# Nanobody substitutions against a TonB-dependent receptor plug domain

The target was a TonB-dependent receptor plug domain-containing protein from a Gemmatimonadota bacterium.

Target sequence: MLTRAHSHLLVAAVLLATGCASSGESGPRRSRDVITSEELMEVPHSTVFDAVRALRPRWLQPRNMGSLRSQVQQTPRVYVDGQFRGDLVELSRYAPNEVEEIRYMNASDATTRFGTNHVAGAIIVTTRRR

Starting nanobody, numbered sequentially like the target: QVQLQESGGGLVQPGGSLRLSCTASESISSLYSVGWYRQISGKERELVARIEIGSGSTDYSDSVKGRFTITRDNTKNTVYLQMNSLKRGDTAVYYCNALQIRGGYATLIWGQGTQVTVSS

Co-folded model of the target and the binder:
């Protein structure tokens, strides 16, 4: 015997289950590893460095290099339009309105793509076309 | 906050030499990197040379390789840019910059700039 109360429990359970699944977040398309031009325009920042620091501060965290006896740290290496440019200072050369996308690549992916010496990964800036 | 003071700019003839100095208000051993950027009139600021303080590793733009040398003196909290064989195209405002990482937080510090003019 399925009563209306039993049906309401089943519907409530299904709704709760779908609600819990959708509690995953309003923006699953939002990537932890990408800043889009739309995100860059939401809040004004003077430079890409300032924008990244505000929007994705964990991208800027250094990593220790080498053995436990080494205290030398590395920051992400910066690439712009496919060309290596240097360290985080290079992000201060670009305004957010000049940029289509900023992407973070972890150490494993950066090493596969660019070779060794990417312990802190890479930050990839794609500038807007004219 | 760390402050940077540039010095050594000026007027020089083509083929001449200058040495720029960038002195930090505290130990440069607390900095991740120190570099020189320049802004040629009408152009965007560009890297000239950079040194990573911990490793001593250096990097140069192609336009200055073999002519410019970046060095440091930890006891004076100073980074130098030796500029040899200067060309008219080296005329620019030269900026010292430091990247400091403290407690996982990255901070960029810029100097005020010093003018280098290469002309006859």
């Amino acid at each position: 015997m399925l009563t209306r109360a039993h049906s309401h429990l089943l519907v409530a359970a299904v709704l709760l289950a779908t609600g819990c699944a959708s509690s995953g977040e309003s923006g699953p398309r939002r990537s932890r590893d990408v800043i889009t031009s739309e995100e860059l325009m939401e809040v004004p920042h003077s430079t890409v460095f300032d924008a990244v620091r505000a929007l994705r501060p964990r991208w800027l965290q250094p990593r220790n290099m080498g053995s436990l006896r080494s205290q030398v740290q590395q920051t992400p290496r910066v690439y712009v339009d496919g060309q290596f440019r240097g360290d985080l200072v290079e992000l201060s050369r670009y305004a957010p309105n000049e940029v289509e996308e900023i992407r973070y690549m972890n150490a494993s992916d950066a090493t596969t793509r660019f070779g060794t010496n990417h312990v802190a990964g890479a930050i990839i800036v794609t500038t807007r076309r004219r | 906050q760390v402050q940077l003071q540039e010095s050594g700019g000026g007027l020089v003839q083509p083929g001449g030499s200058l040495r720029l100095s960038c002195t930090a208000s505290e130990s440069i051993s607390s900095l991740y990197s120190v570099g020189w950027y320049r802004q040629i009139s009408g152009k965007e600021r560009e890297l000239v040379a950079r040194i990573e303080i911990g490793s001593g590793s250096t990097d140069y733009s192609d336009s200055v390789k073999g002519r410019f040398t970046i060095t440091r003196d930890n006891t004076k909290n100073t980074v130098y840019l030796q500029m040899n064989s200067l060309k008219r195209g080296d005329t620019a405002v030269y900026y010292c910059n430091a990247l400091q990482i403290r407690g996982g937080y990255a901070t960029l510090i810029w100097g005020q700039g010093t003018q280098v003019t290469v002309s006859s």

All structures and binding effects here were computed, and it would take experiments to confirm them.

## T107S

T107S was predicted to be tolerated, with no real change from the starting design. Thr107, in the nanobody's CDR3, only grazed the target's Phe49 and Arg53, and serine did the same. The methyl group that distinguishes the two apparently contributed little. The starting design remained the current lead.

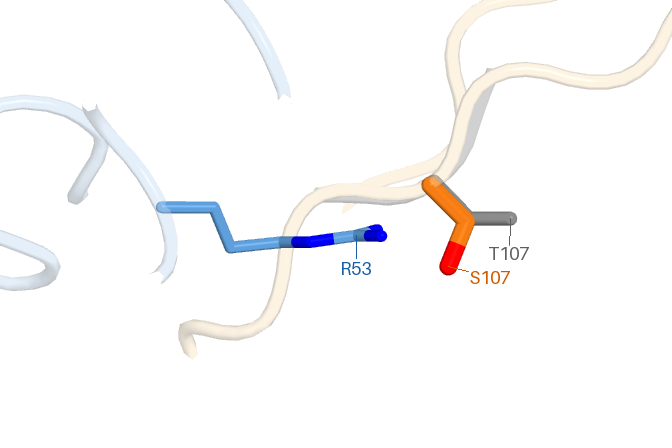
T107S beside the target's Arg53, with the old side chain in gray, the new one in orange and target residues in blue. Dashes in these pictures mark polar contacts in a single prediction; the description keeps to bonds found in a majority of the models.

## Y105F

Predicted affinity was about the same with Y105F. Tyr105 in CDR3 had both packed against and hydrogen-bonded to the target's Arg53. Phenylalanine, which lacks the hydroxyl, lost the bond but kept the packing, suggesting that the bond added little. The current lead kept its tyrosine.

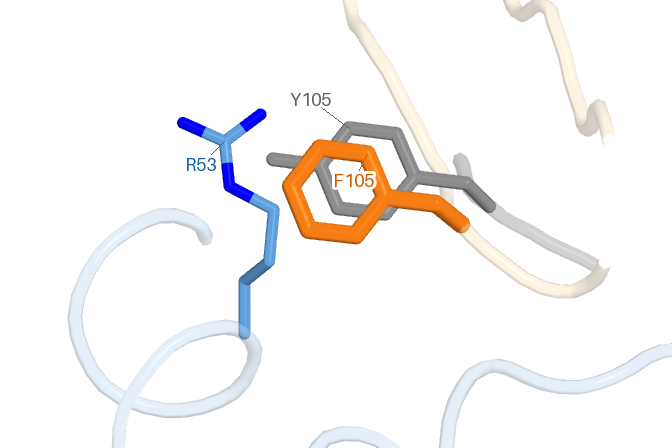
Y105F with the target's Arg53.

## N97Y

N97Y was computed to be favorable. Asn97, at the base of CDR3, lay against Val89 in a target helix, and tyrosine packed on the same residue. With no new partner to account for the gain, a plausible reading was that a broad aromatic ring covered the nonpolar valine better than a small polar amide did. This mutant became the current lead.

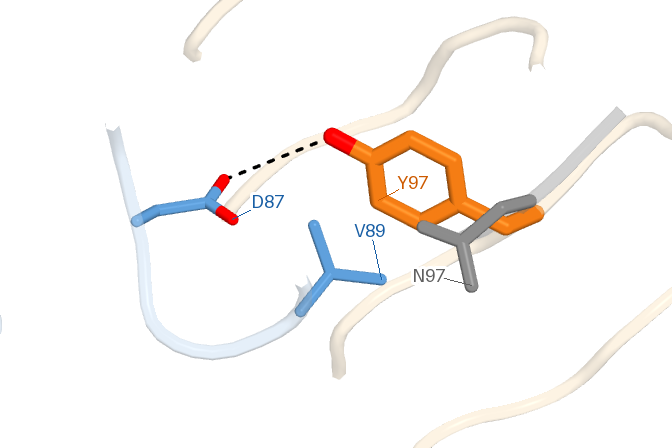
N97Y with the target's Asp87 and Val89.

## Y97K

Y97K was predicted to impair binding severely. Where the nanobody's Tyr97 had rested on the target's Val89, lysine found no stable partner. The binding pose shifted, and framework Tyr37 lost its packing against the target's Arg93. A charged amine was probably a poor match for a spot facing valine, since burying a charge means giving up its surrounding water. Tyr97 stayed.

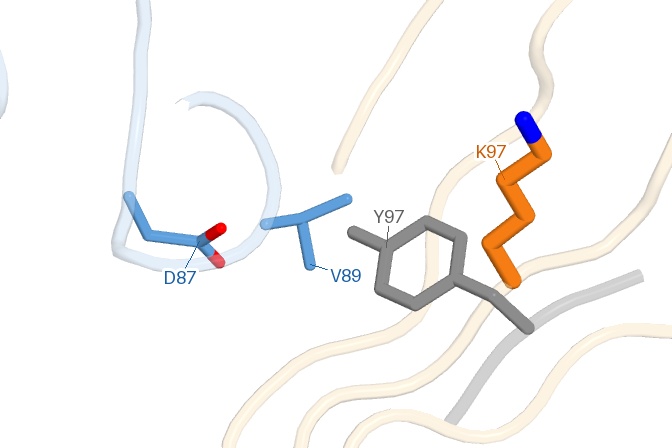
Y97K with the target's Asp87 and Val89.

## S55W

The S55W mutant was computed to be neutral. Ser55 in CDR2 had only brushed the target's Val72, whereas tryptophan packed against both Val72 and Met65. The extra contact brought no predicted advantage, perhaps because it lay at the edge of the interface, and the substitution was not carried forward.

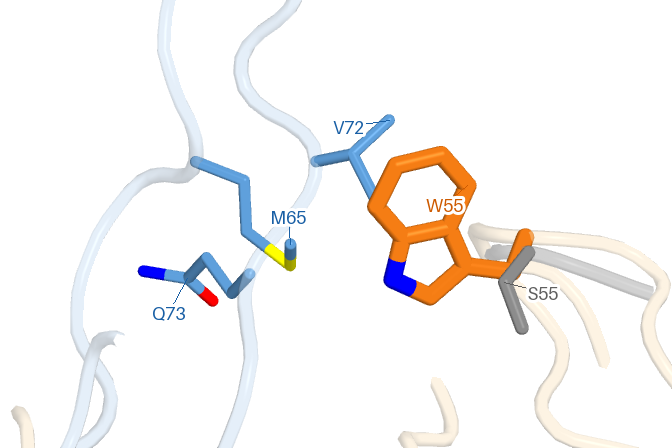
S55W with the target's Met65, Val72 and Gln73.

## S33A

Predicted affinity was far lower with S33A. Ser33 in CDR1 had hydrogen-bonded to Asp87 on a target loop, and alanine made only glancing contact there. Removing the hydroxyl may have left the carboxylate with less polar support in this design, although that bond alone need not explain so large a drop. The current lead retained serine.

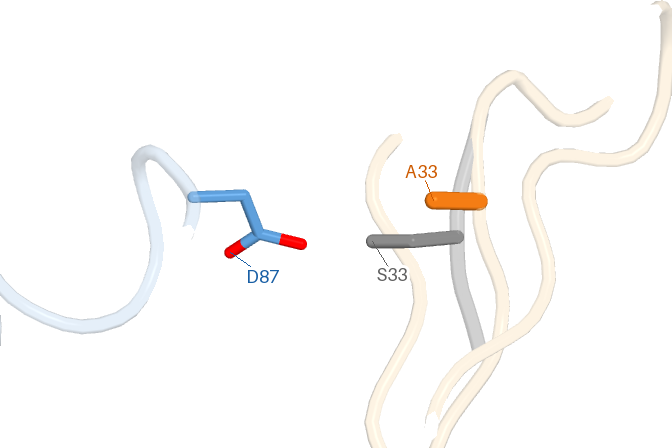
S33A with the target's Asp87.

## A106D

A106D was predicted to be highly damaging. Ala106 in CDR3 had nestled against the target's Phe49 and Leu60 while its backbone hydrogen-bonded to Arg53. No reliable binding pose emerged for the mutant, so its contacts could not be read. Most likely the larger, charged aspartate did not suit those hydrophobic neighbors, even with an arginine nearby. Alanine was kept.

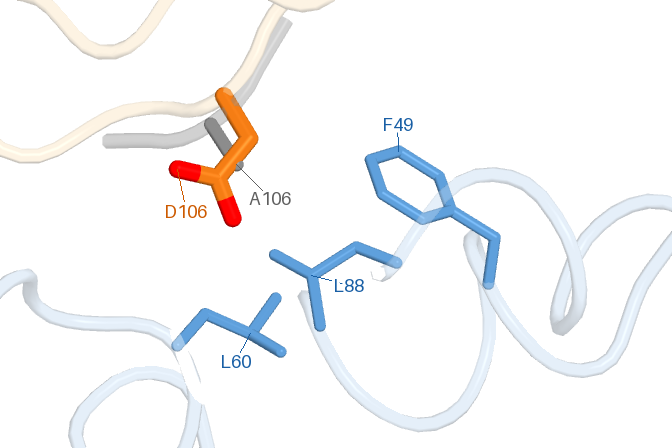
A106D with the target's Phe49, Leu60 and Leu88.

## Y32Q

Y32Q was expected to hurt binding. Tyr32 in CDR1 had packed along the target loop at Gln74 and Thr75 and hydrogen-bonded to the Thr75 backbone. Glutamine still touched Thr75, but lost the Gln74 packing and bonded to the Gln73 backbone instead.

The pose also moved. The nanobody's Asp59 gained a salt bridge to the target's Arg77 and packed on Phe84, while the nanobody's Arg50 came close to the like-charged Arg77. The tyrosine ring may have helped hold the original orientation, and it remained in the current lead.

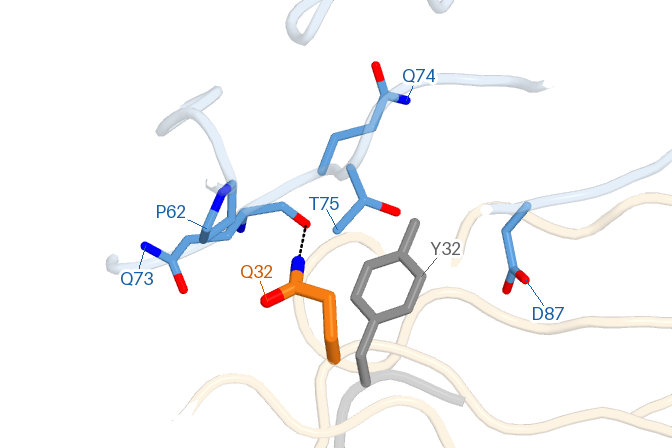
Y32Q with the target's Pro62, Gln73, Gln74, Thr75 and Asp87.

## G54N

G54N left predicted affinity essentially unchanged. Gly54 in CDR2 had been in marginal contact with the target's Val72, and asparagine made no lasting contact with the target at all. The position seemed too peripheral for this change to matter, and glycine stayed.

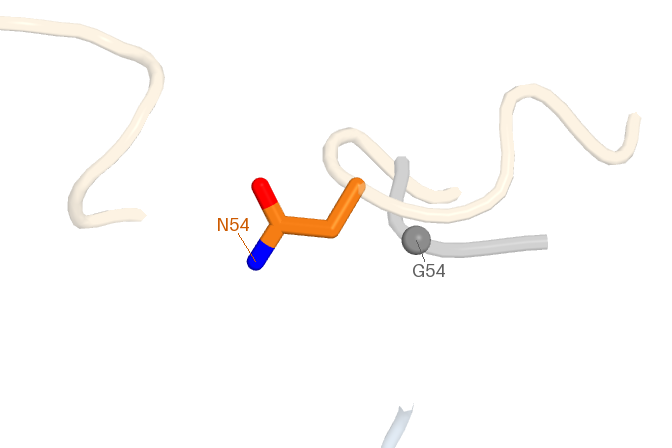
G54N, with no target residue close enough to be drawn.

## Y32S

Y32S was computed to be unfavorable. Like glutamine, serine hydrogen-bonded to the backbone of the target's Gln73, but it kept none of the tyrosine's packing on Gln74 and Thr75, nor its bond to the Thr75 backbone. The nanobody's Ala106 also lost contact with the target's Leu60. Together, the two mutants at this position suggested that a hydrogen bond to the loop could not replace a ring lying against it. Tyr32 was retained.

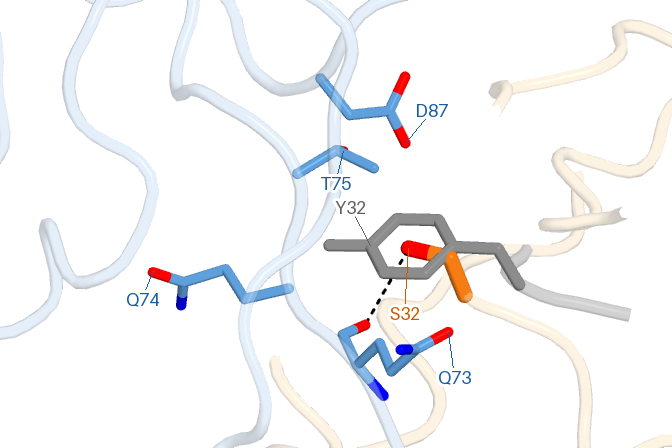
Y32S with the target's Gln73, Gln74, Thr75 and Asp87.

## Y97M

With Y97M, predicted affinity was lower. Methionine packed on the target's Val89 just as the nanobody's Tyr97 had, so the contacts did not explain the difference. Hydrophobicity alone seemed insufficient, and a rigid, flat ring may have filled the space better than a flexible chain. The current lead was unchanged.

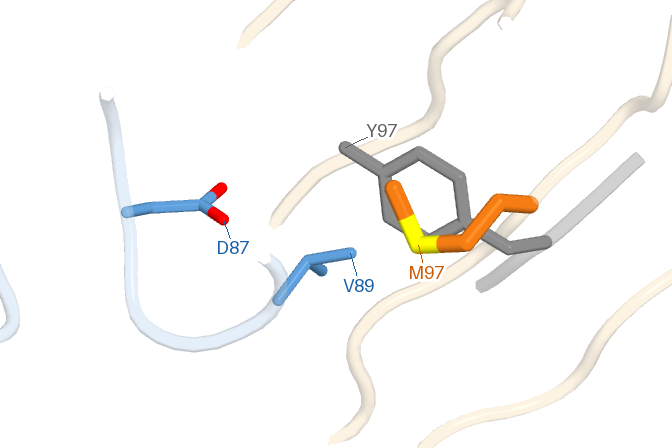
Y97M with the target's Asp87 and Val89.

## L99P

L99P was predicted to impair binding drastically. Leu99 in CDR3 had packed against Leu88 in a target helix, and the proline mutant could not be placed on the target with any confidence. Proline lacks leucine's nonpolar reach, restricts the backbone and has no amide hydrogen, so either lost packing or a distorted CDR3 could have been responsible. Leucine stayed.

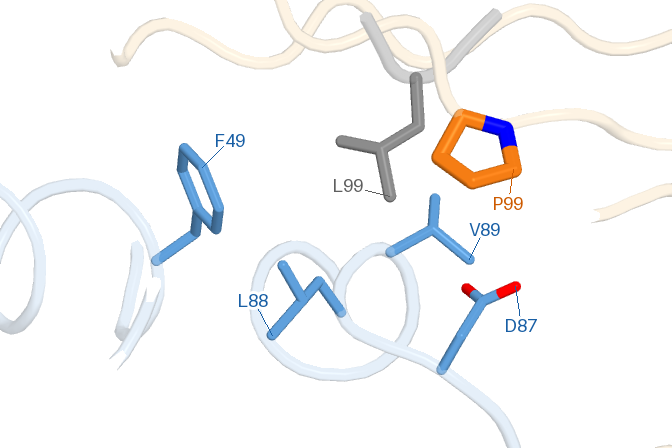
L99P with the target's Phe49, Asp87, Leu88 and Val89.

## R50K

R50K was predicted to improve binding. Arg50 in CDR2 had packed against the target's Asp87 and formed a salt bridge with it, and lysine kept the salt bridge without the packing. Elsewhere, the nanobody's Tyr32 gained packing on the target's Gln73 and a hydrogen bond to its backbone, while Ser33 lost its bond to Asp87.

The slimmer cation may have let CDR1 settle differently against the target loop. The result also indicated that the Ser33 hydrogen bond was not essential in every context. This mutant became the current lead, carrying N97Y+R50K.

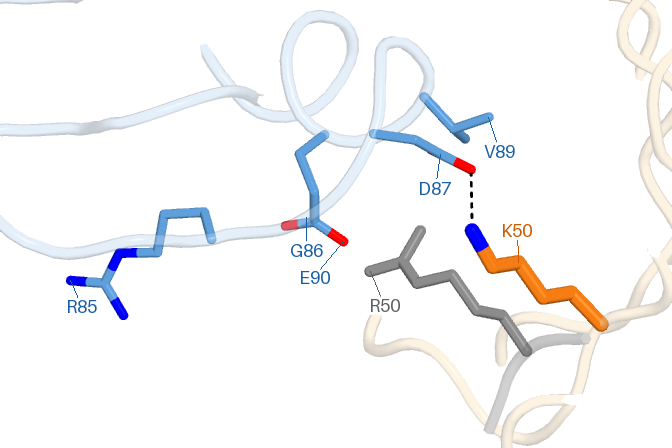
R50K with the target's Arg85, Gly86, Asp87, Val89 and Glu90.

## L99K

L99K was computed to be strongly unfavorable. In the current lead, Leu99 sat against the target's Phe49 and Leu88, and with lysine there the prediction gave no trustworthy pose. Lysine is much easier on the backbone than proline, so the two results together pointed to a need for leucine-like nonpolar packing, with the charge probably an added burden. Leu99 was kept.

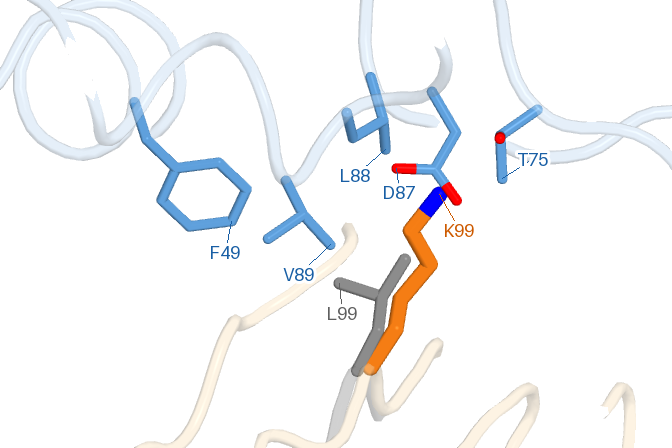
L99K, laid onto the earlier design's pose, with the target's Phe49, Thr75, Asp87, Leu88 and Val89.

## Y97N

Y97N, which restored the original residue alongside Lys50, was expected to hurt. Asparagine still touched the target's Val89, and the nanobody's Ala106 gained packing on the target's Phe49. However, framework Tyr37 lost both its hydrogen bond and its packing with the target's Glu90. Tyrosine was thus favored over asparagine in both backgrounds, possibly in part because it steadied neighboring contacts, and it stayed in the current lead.

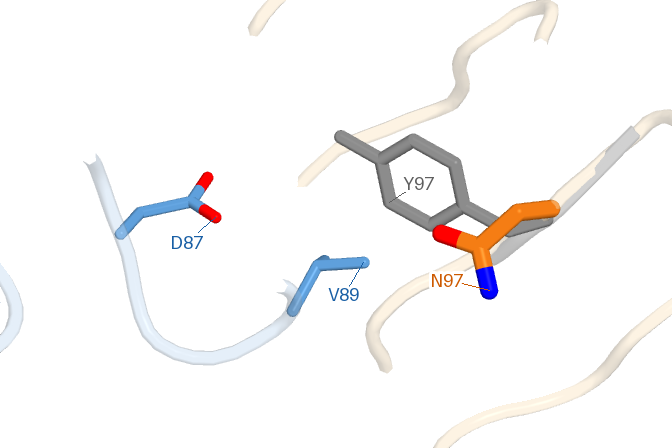
Y97N with the target's Asp87 and Val89.

## I101F

I101F was predicted to be advantageous. In the current lead, Ile101 of CDR3 packed only on the target's Pro62, whereas phenylalanine reached Pro62, Thr75 and Leu88. The larger ring appeared to fill a mostly nonpolar space between the target's loops and helix, which evidently outweighed the loss of the hydrogen bond from the nanobody's Tyr32 to the Thr75 backbone. The mutant took over as the current lead.

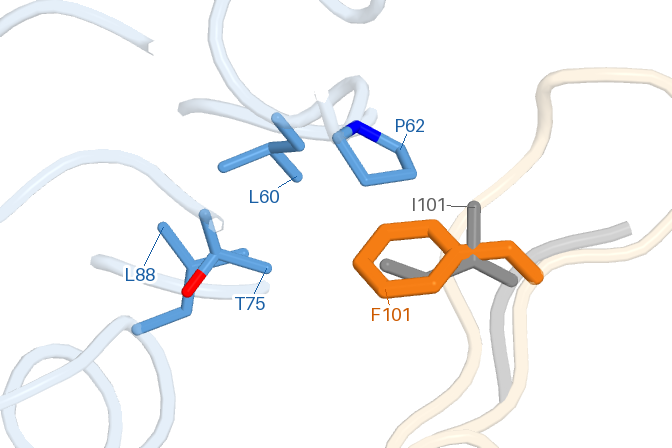
I101F with the target's Leu60, Pro62, Thr75 and Leu88.

## K50H

Predicted affinity was lower for K50H. Lys50 in CDR2 had formed a salt bridge with the target's Asp87, which histidine scarcely reached. The nanobody's Tyr32 regained its bond to the target's Thr75 backbone, but that did not compensate. Histidine is shorter and mostly uncharged at neutral pH, so it probably could not supply the charge pairing that arginine and lysine both had. Lys50 was retained.

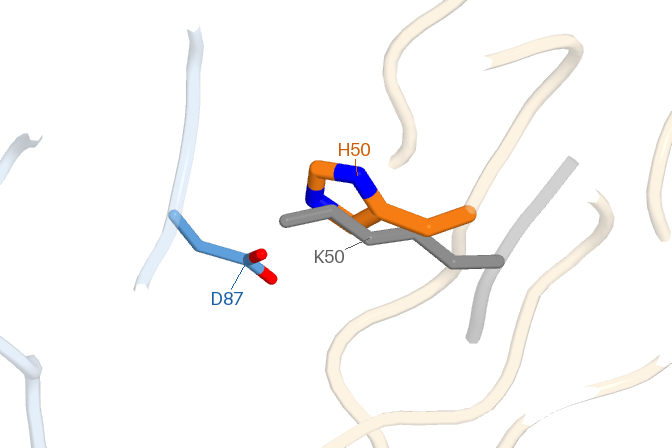
K50H with the target's Asp87.

## The final design

The best design overall carried R50K+N97Y+I101F. Its predicted affinity was far higher than the starting nanobody's, and its interface was modelled with confidence.

Final sequence: QVQLQESGGGLVQPGGSLRLSCTASESISSLYSVGWYRQISGKERELVAKIEIGSGSTDYSDSVKGRFTITRDNTKNTVYLQMNSLKRGDTAVYYCYALQFRGGYATLIWGQGTQVTVSS

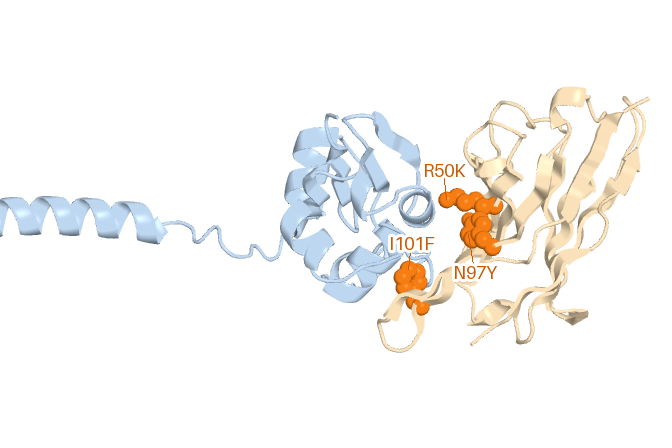
The final complex, with the target in pale blue, the nanobody in pale orange and the side chains changed from the start as orange spheres.

## What the predictions favored for this target

The predictions favored nonpolar coverage of the target's Phe49, Leu60, Pro62, Leu88 and Val89. On the nanobody, that meant tyrosine at 97, leucine at 99, phenylalanine at 101 and a small alanine at 106. Leu108 and the framework's Tyr37 and Trp110 also packed on Val89, though they were never varied.

Around that patch, the predictions favored a long cation at nanobody position 50 to pair with the target's Asp87, with lysine ahead of arginine. They also preferred tyrosine at 32, against the target's Gln73 to Thr75 loop, and serine over alanine at 33, although the final model lacked that serine's hydrogen bond. Untested framework contacts completed the interface: Tyr37 bonded to the target's Glu90, while Glu44 and the Arg45 backbone engaged its Arg93.

The substitutions tried at nanobody positions 54, 55, 105 and 107 made little predicted difference. The changes to avoid, by these predictions, were lysine at 97 or 99, aspartate at 106, proline at 99, loss of the ring at 32 or 97, loss of the hydroxyl at 33, and loss of the positive charge at 50.